# Fitting a minibinder to a methyltransferase domain

The site is broad, uneven and largely nonpolar, assembled from helices, strands and loops with a few lysines among them. A binder has to cover that surface while finding partners for any polar groups it buries. The target is a methyltransferase type 11 domain-containing protein from Bacteroidota, and the binder is a helical chain of 67 residues.

Target sequence: MLEPAGWVNSAPQAWADLGCGKGIFTVALASLLPTGSTISAIDRDADNLHFVPAKYKGTNIQTVHADFTTDLSLSPFDGILMANSLHYVRDRNVFGELLCSLLKKNGRLLIVEYDTDSANRWVPFPVSFVTLEKWASSLGFRNVTRLKERVSTYQRSKMYSAVMVFNK

Starting binder: MSDDDDDDDDAERLLRHLLRVAEIADEVARKHDDDSEEAQYDYRRRVMQALREEGLLDDDEDYDPRR

Folding the sequences together gives this model.
């Protein structure tokens, strides 16, 4: 039985935003973390990082100019966000091992992606929710859960958000 | 949402928040099918404005790196 922690209303946490771009999701995440939390906002495009603030709503944000598909040699995080960035990863199995090494025991992975497996110019390696479930399960994540629908807007959404818990 | 101490409600609130941010970002991107540097700077600004209008960002002084 999983006991979800009150992590949003509890002690400060350390998170990474892998492929943070211009920081849109970085600041959104910061607005929901406990005061004193940190986010490592990682992007391979240094020009993007100029848009990322150093702090938002009591959360400190540290930019890291790096390719998140390489060995970052960072301390494990309480959580990792990948918003519109997992679809750039060609070899998800190799990346998955790296990703797991960046998470603390019972750490959380948050994914925001397009719910399709049909590639295009902007989404070369798409990850539908069904594909995400299979990939995450193969890596040892548990409780892969997408947002439960409550309004008709979800029925029209081409995107999903999901959370899963790292079992080690 | 109610129960401030309910961990399941906190996770659901986070997922709903992030999904709504993504939907807004996608909607703005669709309306600005232009890859110029001006369009990319304007894209971020428009997304941030739309997020504030929906109460998803309640900071009334936004950071602008290009002051």
């Amino acid at each position: 039985m999983l006991e979800p922690a009150g992590w949003v209303n509890s002690a400060p946490q350390a998170w990474a935003d892998l492929g943070c771009g211009k920081g849109i999701f970085t600041v959104a995440l910061a607005s929901l973390l406990p005061t004193g939390s940190t986010i490592s906002a990682i992007d391979r495009d240094a020009d993007n990082l100029h848009f990322v603030p150093a702090k938002y709503k009591g959360t400190n944000i540290q930019t890291v100019h790096a390719d998140f598909t390489t060995d970052l040699s960072l301390s494990p995080f309480d959580g990792i966000l990948m918003a519109n960035s997992l679809h750039y990863v060609r070899d998800r199995n190799v990346f998955g091992e790296l990703l797991c090494s960046l998470l603390k025991k019972n750490g959380r992975l948050l994914i925001v992606e397009y719910d399709t497996d049909s590639a295009n110019r902007w989404v070369p390696f798409p990850v539908s929710f069904v594909t995400l479930e299979k990939w995450a399960s193969s890596l040892g994540f548990r409780n892969v859960t997408r947002l439960k629908e409550r309004v008709s807007t979800y029925q029209r959404s081409k995107m999903y958000s999901a959370v899963m818990v790292f079992n080690k | 949402m109610s129960d401030d101490d309910d961990d399941d409600d906190d996770a659901e609130r986070l997922l709903r928040h992030l999904l709504r941010v993504a939907e807004i970002a996608d909607e703005v991107a669709r309306k600005h099918d232009d890859d110029s540097e001006e369009a990319q700077y304007d894209y971020r600004r428009r997304v941030m404005q739309a997020l504030r209008e929906e109460g998803l960002l309640d900071d009334d002084e936004d950071y602008d790196p290009r002051r």

Every structure here is predicted, and every binding outcome is inferred from those models, with nothing measured. Each trial mutates the running best, initially the starting binder, and is compared with it.

## Trial 1

D26E lengthens a helix 1 acid that hydrogen-bonds to target Y114, and M48F replaces a helix 2 methionine lying against target I24 and V27. The pair is predicted to be neutral for binding and is not kept. Both new side chains retain the old partners, so these look like equivalent exchanges.

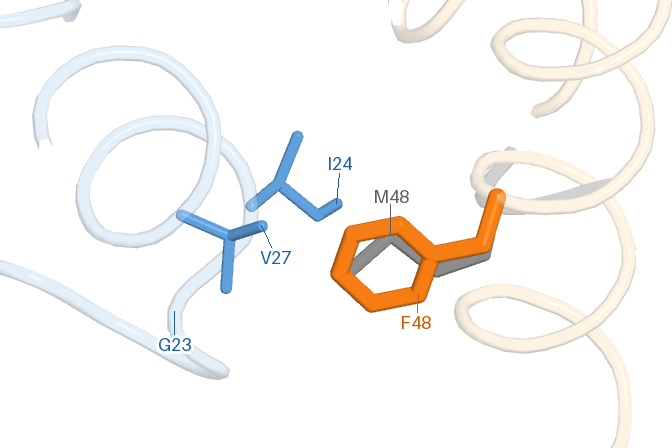
M48F beside target G23, I24 and V27, with the old side chain gray, the new one orange and the target's residues blue. Here and below, any dashes link polar atoms that lie close in one sampled model; the discussion ignores those that don't recur across predictions.

## Trial 2

Y41F removes the hydroxyl from a helix 2 ring touching target F51, while Y63K replaces a loop ring resting on target P53. Modeling suggests that affinity is retained, and the running best stands. F41 still meets F51, whereas K63 finds no steady partner, so the original P53 contact may contribute little.

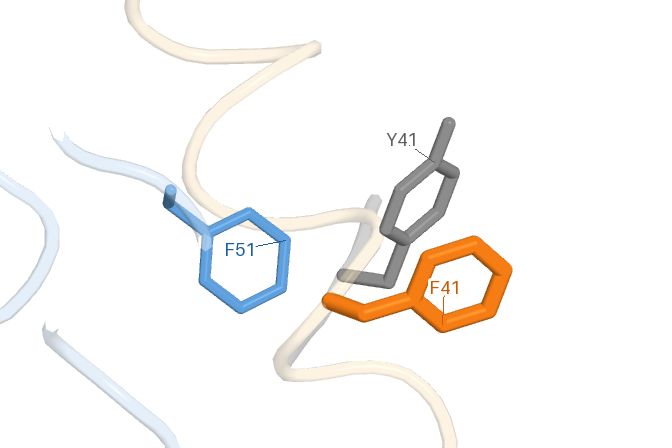
Y41F beside target F51.

## Trial 3

L18K alters a helix 1 leucine that grazes target F25, A28, L81, L110 and V112. L51M, in helix 2, alters one that brushes target I24. The binder is predicted to hold the target far less firmly, and both are dropped. No reliable complex emerges. A charge among so many nonpolar groups is the likelier cause, though it is not tested alone.

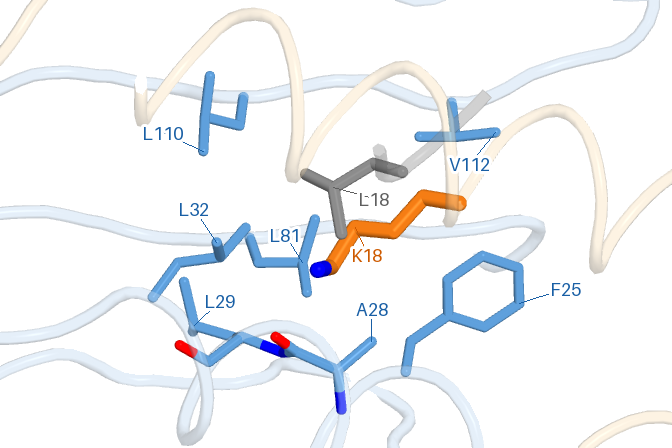
L18K, laid onto the earlier design's pose, among target F25, A28, L81, L110 and V112.

## Trial 4

In helix 1, R16E reverses a charge lying against target L147, and A22L enlarges an alanine touching target F25 and M159. Predicted engagement wanes sharply, so neither is kept. The model cannot place this binder with confidence. Leucine may overfill the alanine's space, but the charge reversal could also matter.

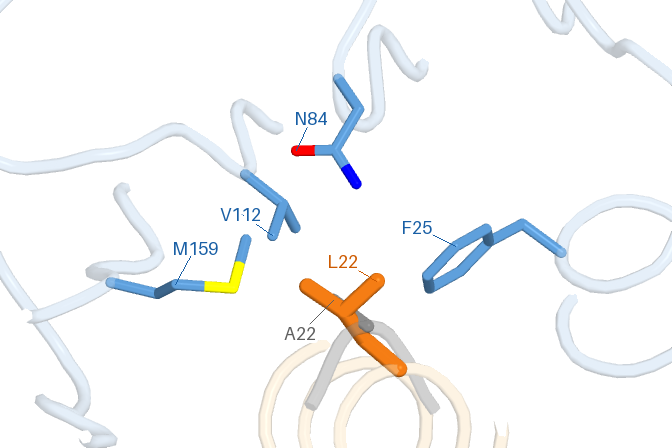
A22L beside target F25, V112 and M159.

## Trial 5

L19P replaces a helix 1 leucine contacting target L147, M159 and Y160, and Y43F trims a helix 2 ring next to target I24. The short version: likely much worse binding, and no change to the running best. There is no dependable pose to inspect. Proline lacks the amide hydrogen a helix needs, making it the stronger suspect.

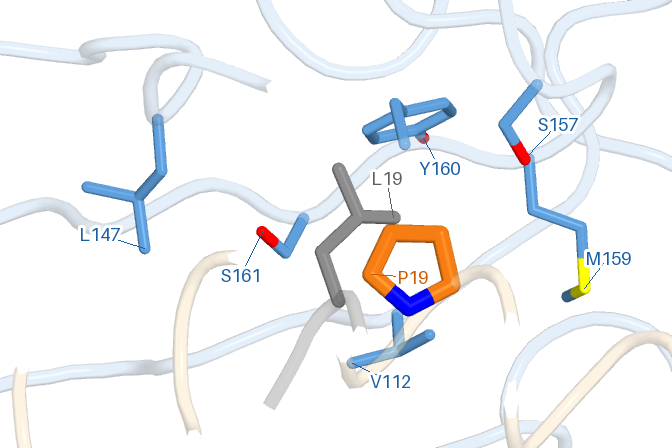
L19P near target L147, M159 and Y160.

## Trial 6

L14M changes a helix 1 leucine set against target L32 and L110, while A22I adds a branched side chain facing target F25 and M159. With these mutations the binder is expected to bind far worse, and they are discarded. Its placement becomes uncertain. Crowding at binder position 22 would fit both this result and trial 4.

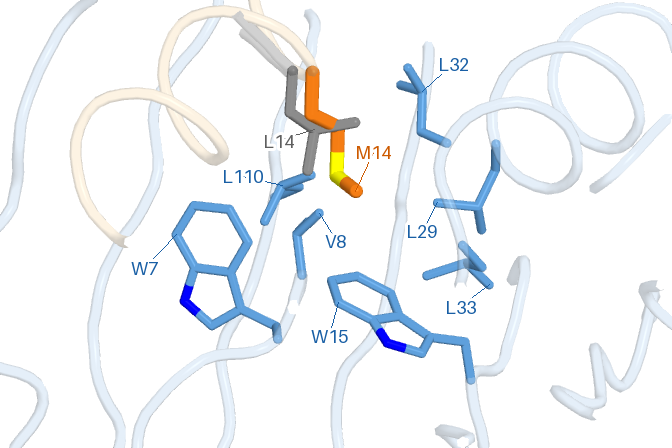
L14M among target W7, L29, L32 and L110.

## Trial 7

L15F alters a helix 1 leucine that lies across target L147, S161, A162 and V163, with a backbone hydrogen bond to S161. V21Y, on the same helix, replaces a valine touching target F25 and A28. The pair is predicted to be strongly detrimental and is rejected. No trustworthy pose remains, perhaps because one or both rings fit poorly.

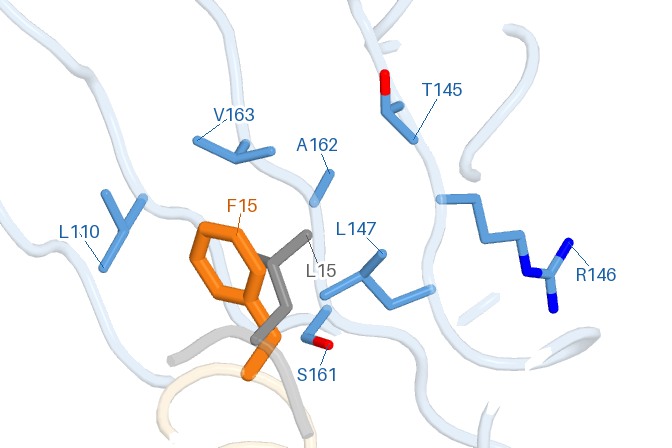
L15F beside target L147, S161, A162 and V163.

## Trial 8

R13Y changes a helix 1 arginine with no steady partner, and M48T shortens the methionine against target I24 and V27. Modeling suggests a loss of affinity, so the running best stays. Y13 reaches target L32, but T48 has no lasting contact. Since phenylalanine was tolerated there, binder position 48 may need a long nonpolar side chain.

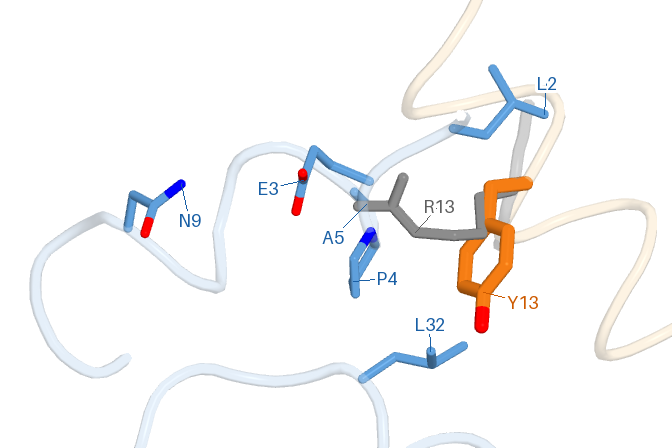
R13Y near target P4, A5 and L32.

## Trial 9

L15E puts an acid in place of the leucine spanning target L147 and S161 to V163. R30M removes a helix 1 positive charge near target K158. The predicted grip is weaker, and neither is kept. E15 touches target L110, L147 and V163 but loses the backbone bond to S161, while M30 only skims K158. A carboxylate in nonpolar surroundings plausibly costs more than the relieved repulsion gains.

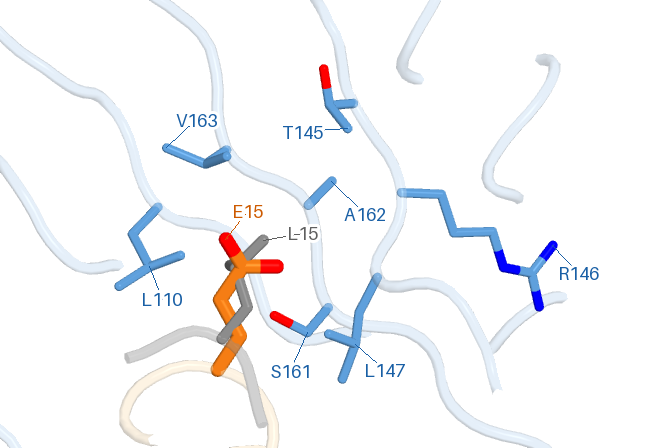
L15E beside target L110, L147, S161 and V163.

## Trial 10

L15V shortens that same leucine on the target's strands, and V21A trims the valine against target F25 and A28. Computed engagement falls steeply, and the pair is dropped. The model finds no convincing arrangement. Smaller side chains could leave gaps at either position.

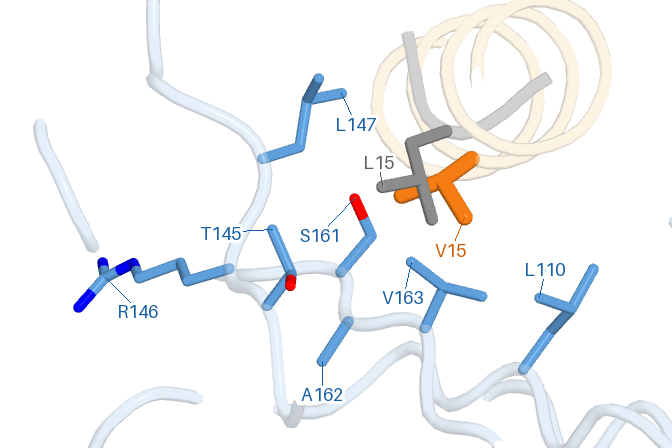
L15V beside target L147, S161, A162 and V163.

## Trial 11

In helix 1, A11S changes an alanine without a steady partner, and E12D shortens an acid that brushes target L147 and R150. In brief, the prediction is no change, and the running best holds. S11 still has no regular contact and D12 only grazes target L147 and K148, suggesting that both are peripheral.

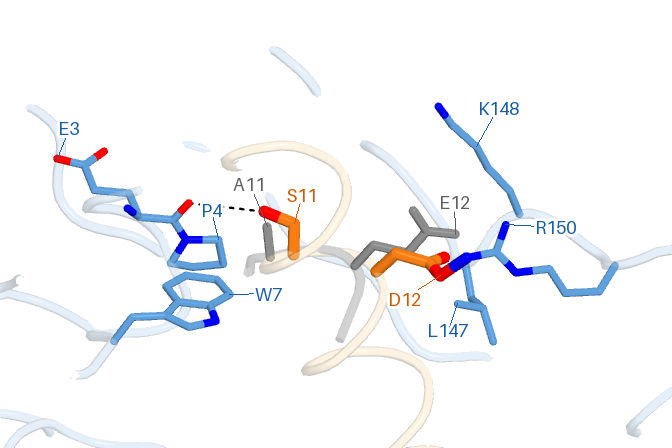
E12D and A11S, with target W7, L147, K148 and R150.

## Trial 12

R44K replaces a helix 2 arginine that rests on target K22 and F51 and hydrogen-bonds to their backbones. L56F enlarges a loop leucine just reaching target S31. This binder is expected to bind worse and is set aside. F56 meets target S31 and L32, but K44 keeps only the F51 contact. Lysine's poorer coverage of this patch may be the cost.

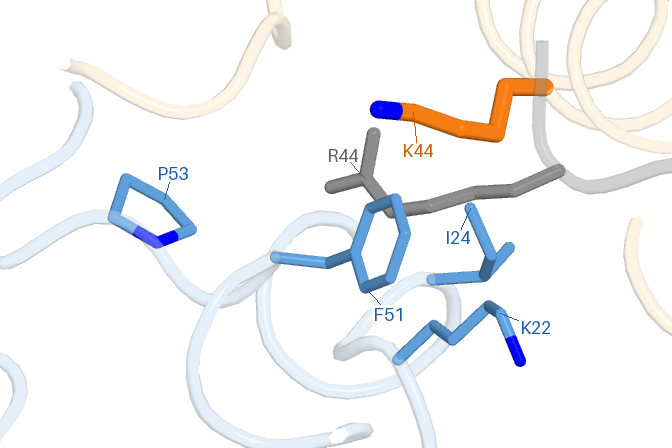
R44K near target K22, I24, F51 and P53.

## Trial 13

L15N makes the leucine over target L147 and S161 to V163 polar, while A22W puts a large ring where alanine meets target F25 and M159. Together they are predicted to be severely detrimental, and neither survives. The pose is unresolved. Lost nonpolar contact and crowding are both plausible causes.

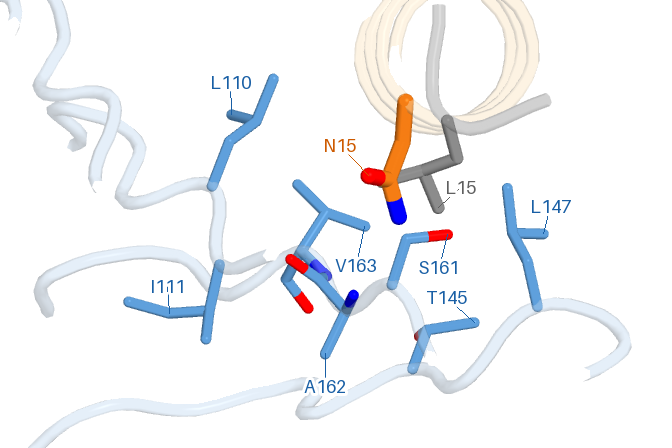
L15N beside target L147, S161, A162 and V163.

## Trial 14

A11V enlarges the alanine that lacks a steady partner, and L15H sets an imidazole where leucine covers target L147 and V163. Modeling suggests a large loss of affinity, so both are discarded. Again no reliable complex forms. Every replacement of binder L15 has accompanied a loss, hinting that leucine's shape and nonpolar character both count.

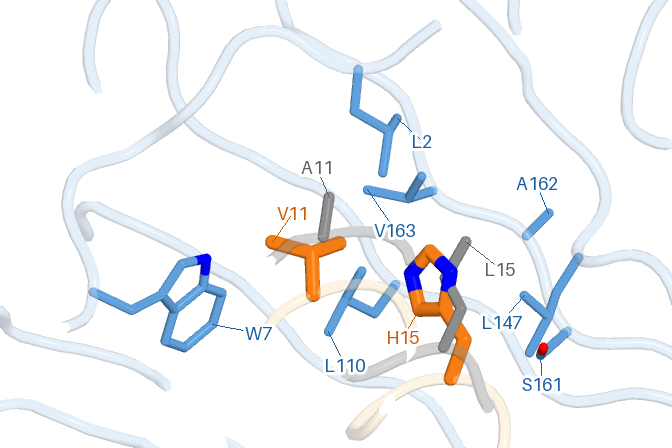
L15H and A11V, with target W7, L110, L147 and V163.

## Trial 15

D26E again extends the acid bonded to target Y114, now alongside R44W, which replaces the arginine bonded to the backbones of target K22 and F51. The binder is predicted to hold the target far more firmly and becomes the running best.

W44 gives up those hydrogen bonds but lies against both residues, and binder Q40 now hydrogen-bonds to target K22. E26 keeps its bond to Y114 and adds a salt bridge to target K158. The broad indole probably suits the lysine's aliphatic stem and the phenyl ring. Trial 1 makes D26E the less likely driver, although neither mutation is tested alone.

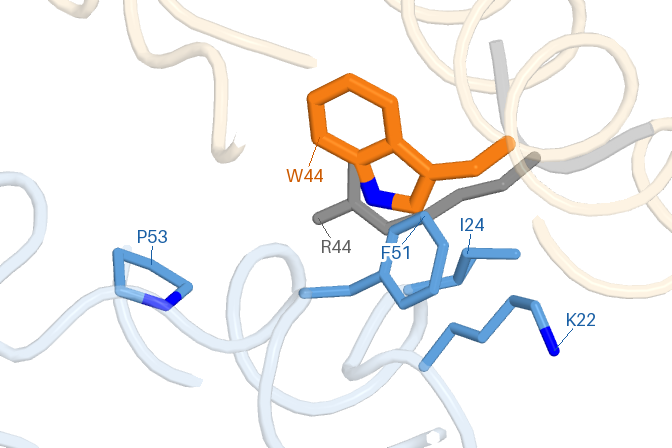
R44W near target K22, I24, F51 and P53.

## Trial 16

On the new running best, R16P and L19P replace the helix 1 arginine against target L147 and the leucine against target M159 and Y160. Predicted engagement drops sharply, and the pair is rejected. P19 keeps its partners, but P16 makes only glancing contact, the pose shifts, and binder L14 leaves target W7 and L110. The prolines probably distort the helix.

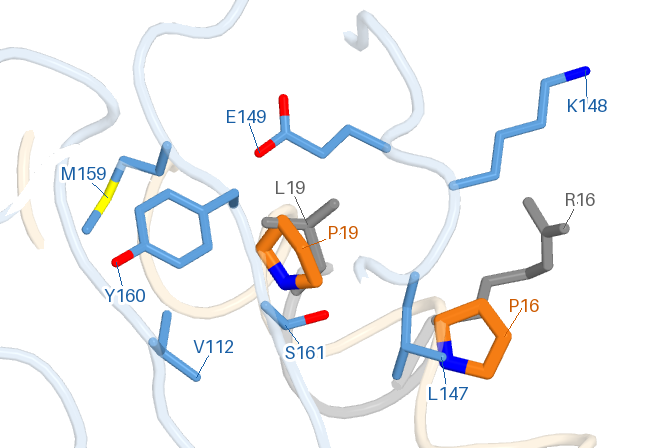
L19P and R16P, with target L147, K148, M159 and Y160.

## Trial 17

A22V modestly enlarges the alanine facing target F25 and M159, and Y43Q removes the ring beside target I24. The upshot is likely much worse binding, so neither is kept. V22 additionally reaches target V112, while Q43 has no steady partner and binder W44 loses target K22. Crowding would fit every variant at position 22, though the missing ring may contribute.

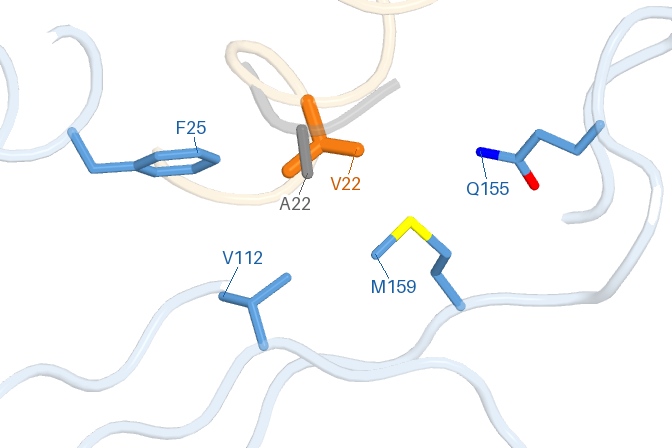
A22V beside target F25, V112 and M159.

## Trial 18

In helix 1, D7H replaces an acid touching target P4, and R16K swaps the arginine against target L147 and near R150. The variant is expected to bind equally well and is not adopted. H7 merely brushes target G6, and K16 retains L147, so the precise side chain seems to matter little in these exchanges.

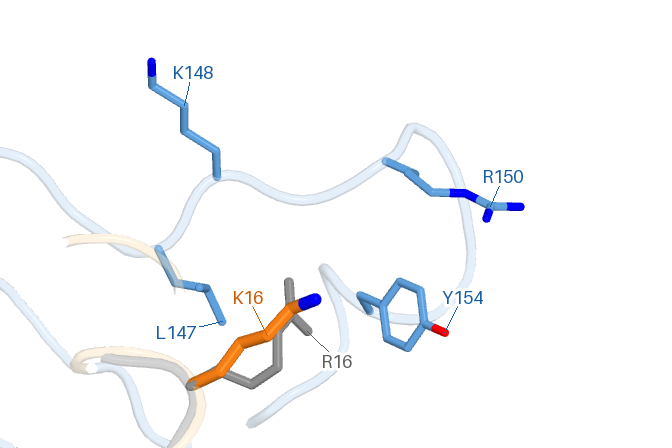
R16K near target L147, K148 and R150.

## Trial 19

In the C-terminal loop, E61F replaces an acid lying against target Y56 and K57. Y63W enlarges a ring that now contacts target F51, V52 and P53 and hydrogen-bonds to the F51 backbone. The pair is predicted to be beneficial and becomes the running best. F61 meets target V27, P53 and Y56, while W63 preserves the tyrosine's interactions. Better coverage of this nonpolar patch is the likely reason, though the credit cannot be divided.

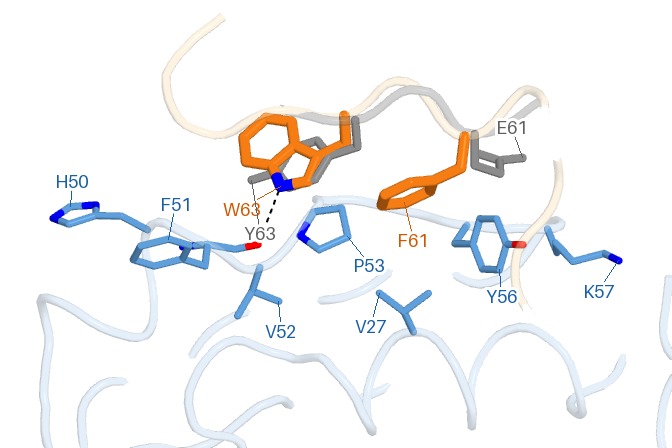
Y63W and E61F, with target V27, F51, V52, P53 and Y56.

## What the target wants

The best design overall carries D26E, R44W, E61F and Y63W. It is predicted to bind far better than the starting binder, with a confidently modeled interface.

Final binder: MSDDDDDDDDAERLLRHLLRVAEIAEEVARKHDDDSEEAQYDYWRRVMQALREEGLLDDDFDWDPRR

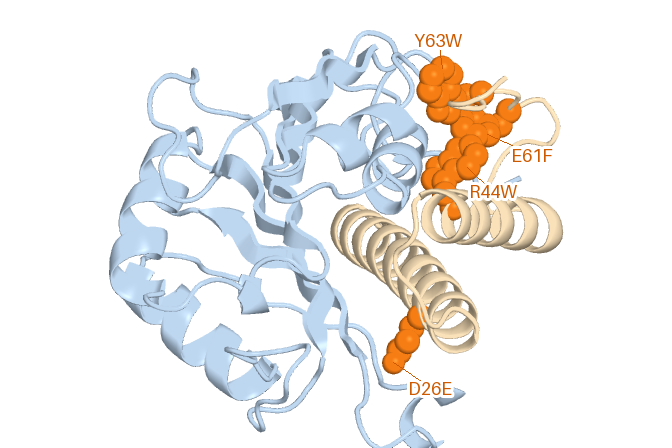
The final complex, with the target pale blue, the binder pale orange and the side chains that differ from the start as orange spheres.

Mutations always came in pairs, so individual preferences are inferences. The predictions favor an intact helix 1 with closely fitted aliphatic side chains: binder L15 over target L147 and S161 to V163, flanked by L14, L18 and L19, with V21 and a small A22 against target F25. An acid at binder position 26 sits well beside target Y114.

Helix 2 and the loop appear to offer more room for large rings. The models favor binder W44 against target K22 and F51, and F61 and W63 around target P53, with an aromatic at position 43 and a long nonpolar side chain at 48 covering target I24. They disfavor prolines in helix 1, a charge at 18, replacing L15 and enlarging A22.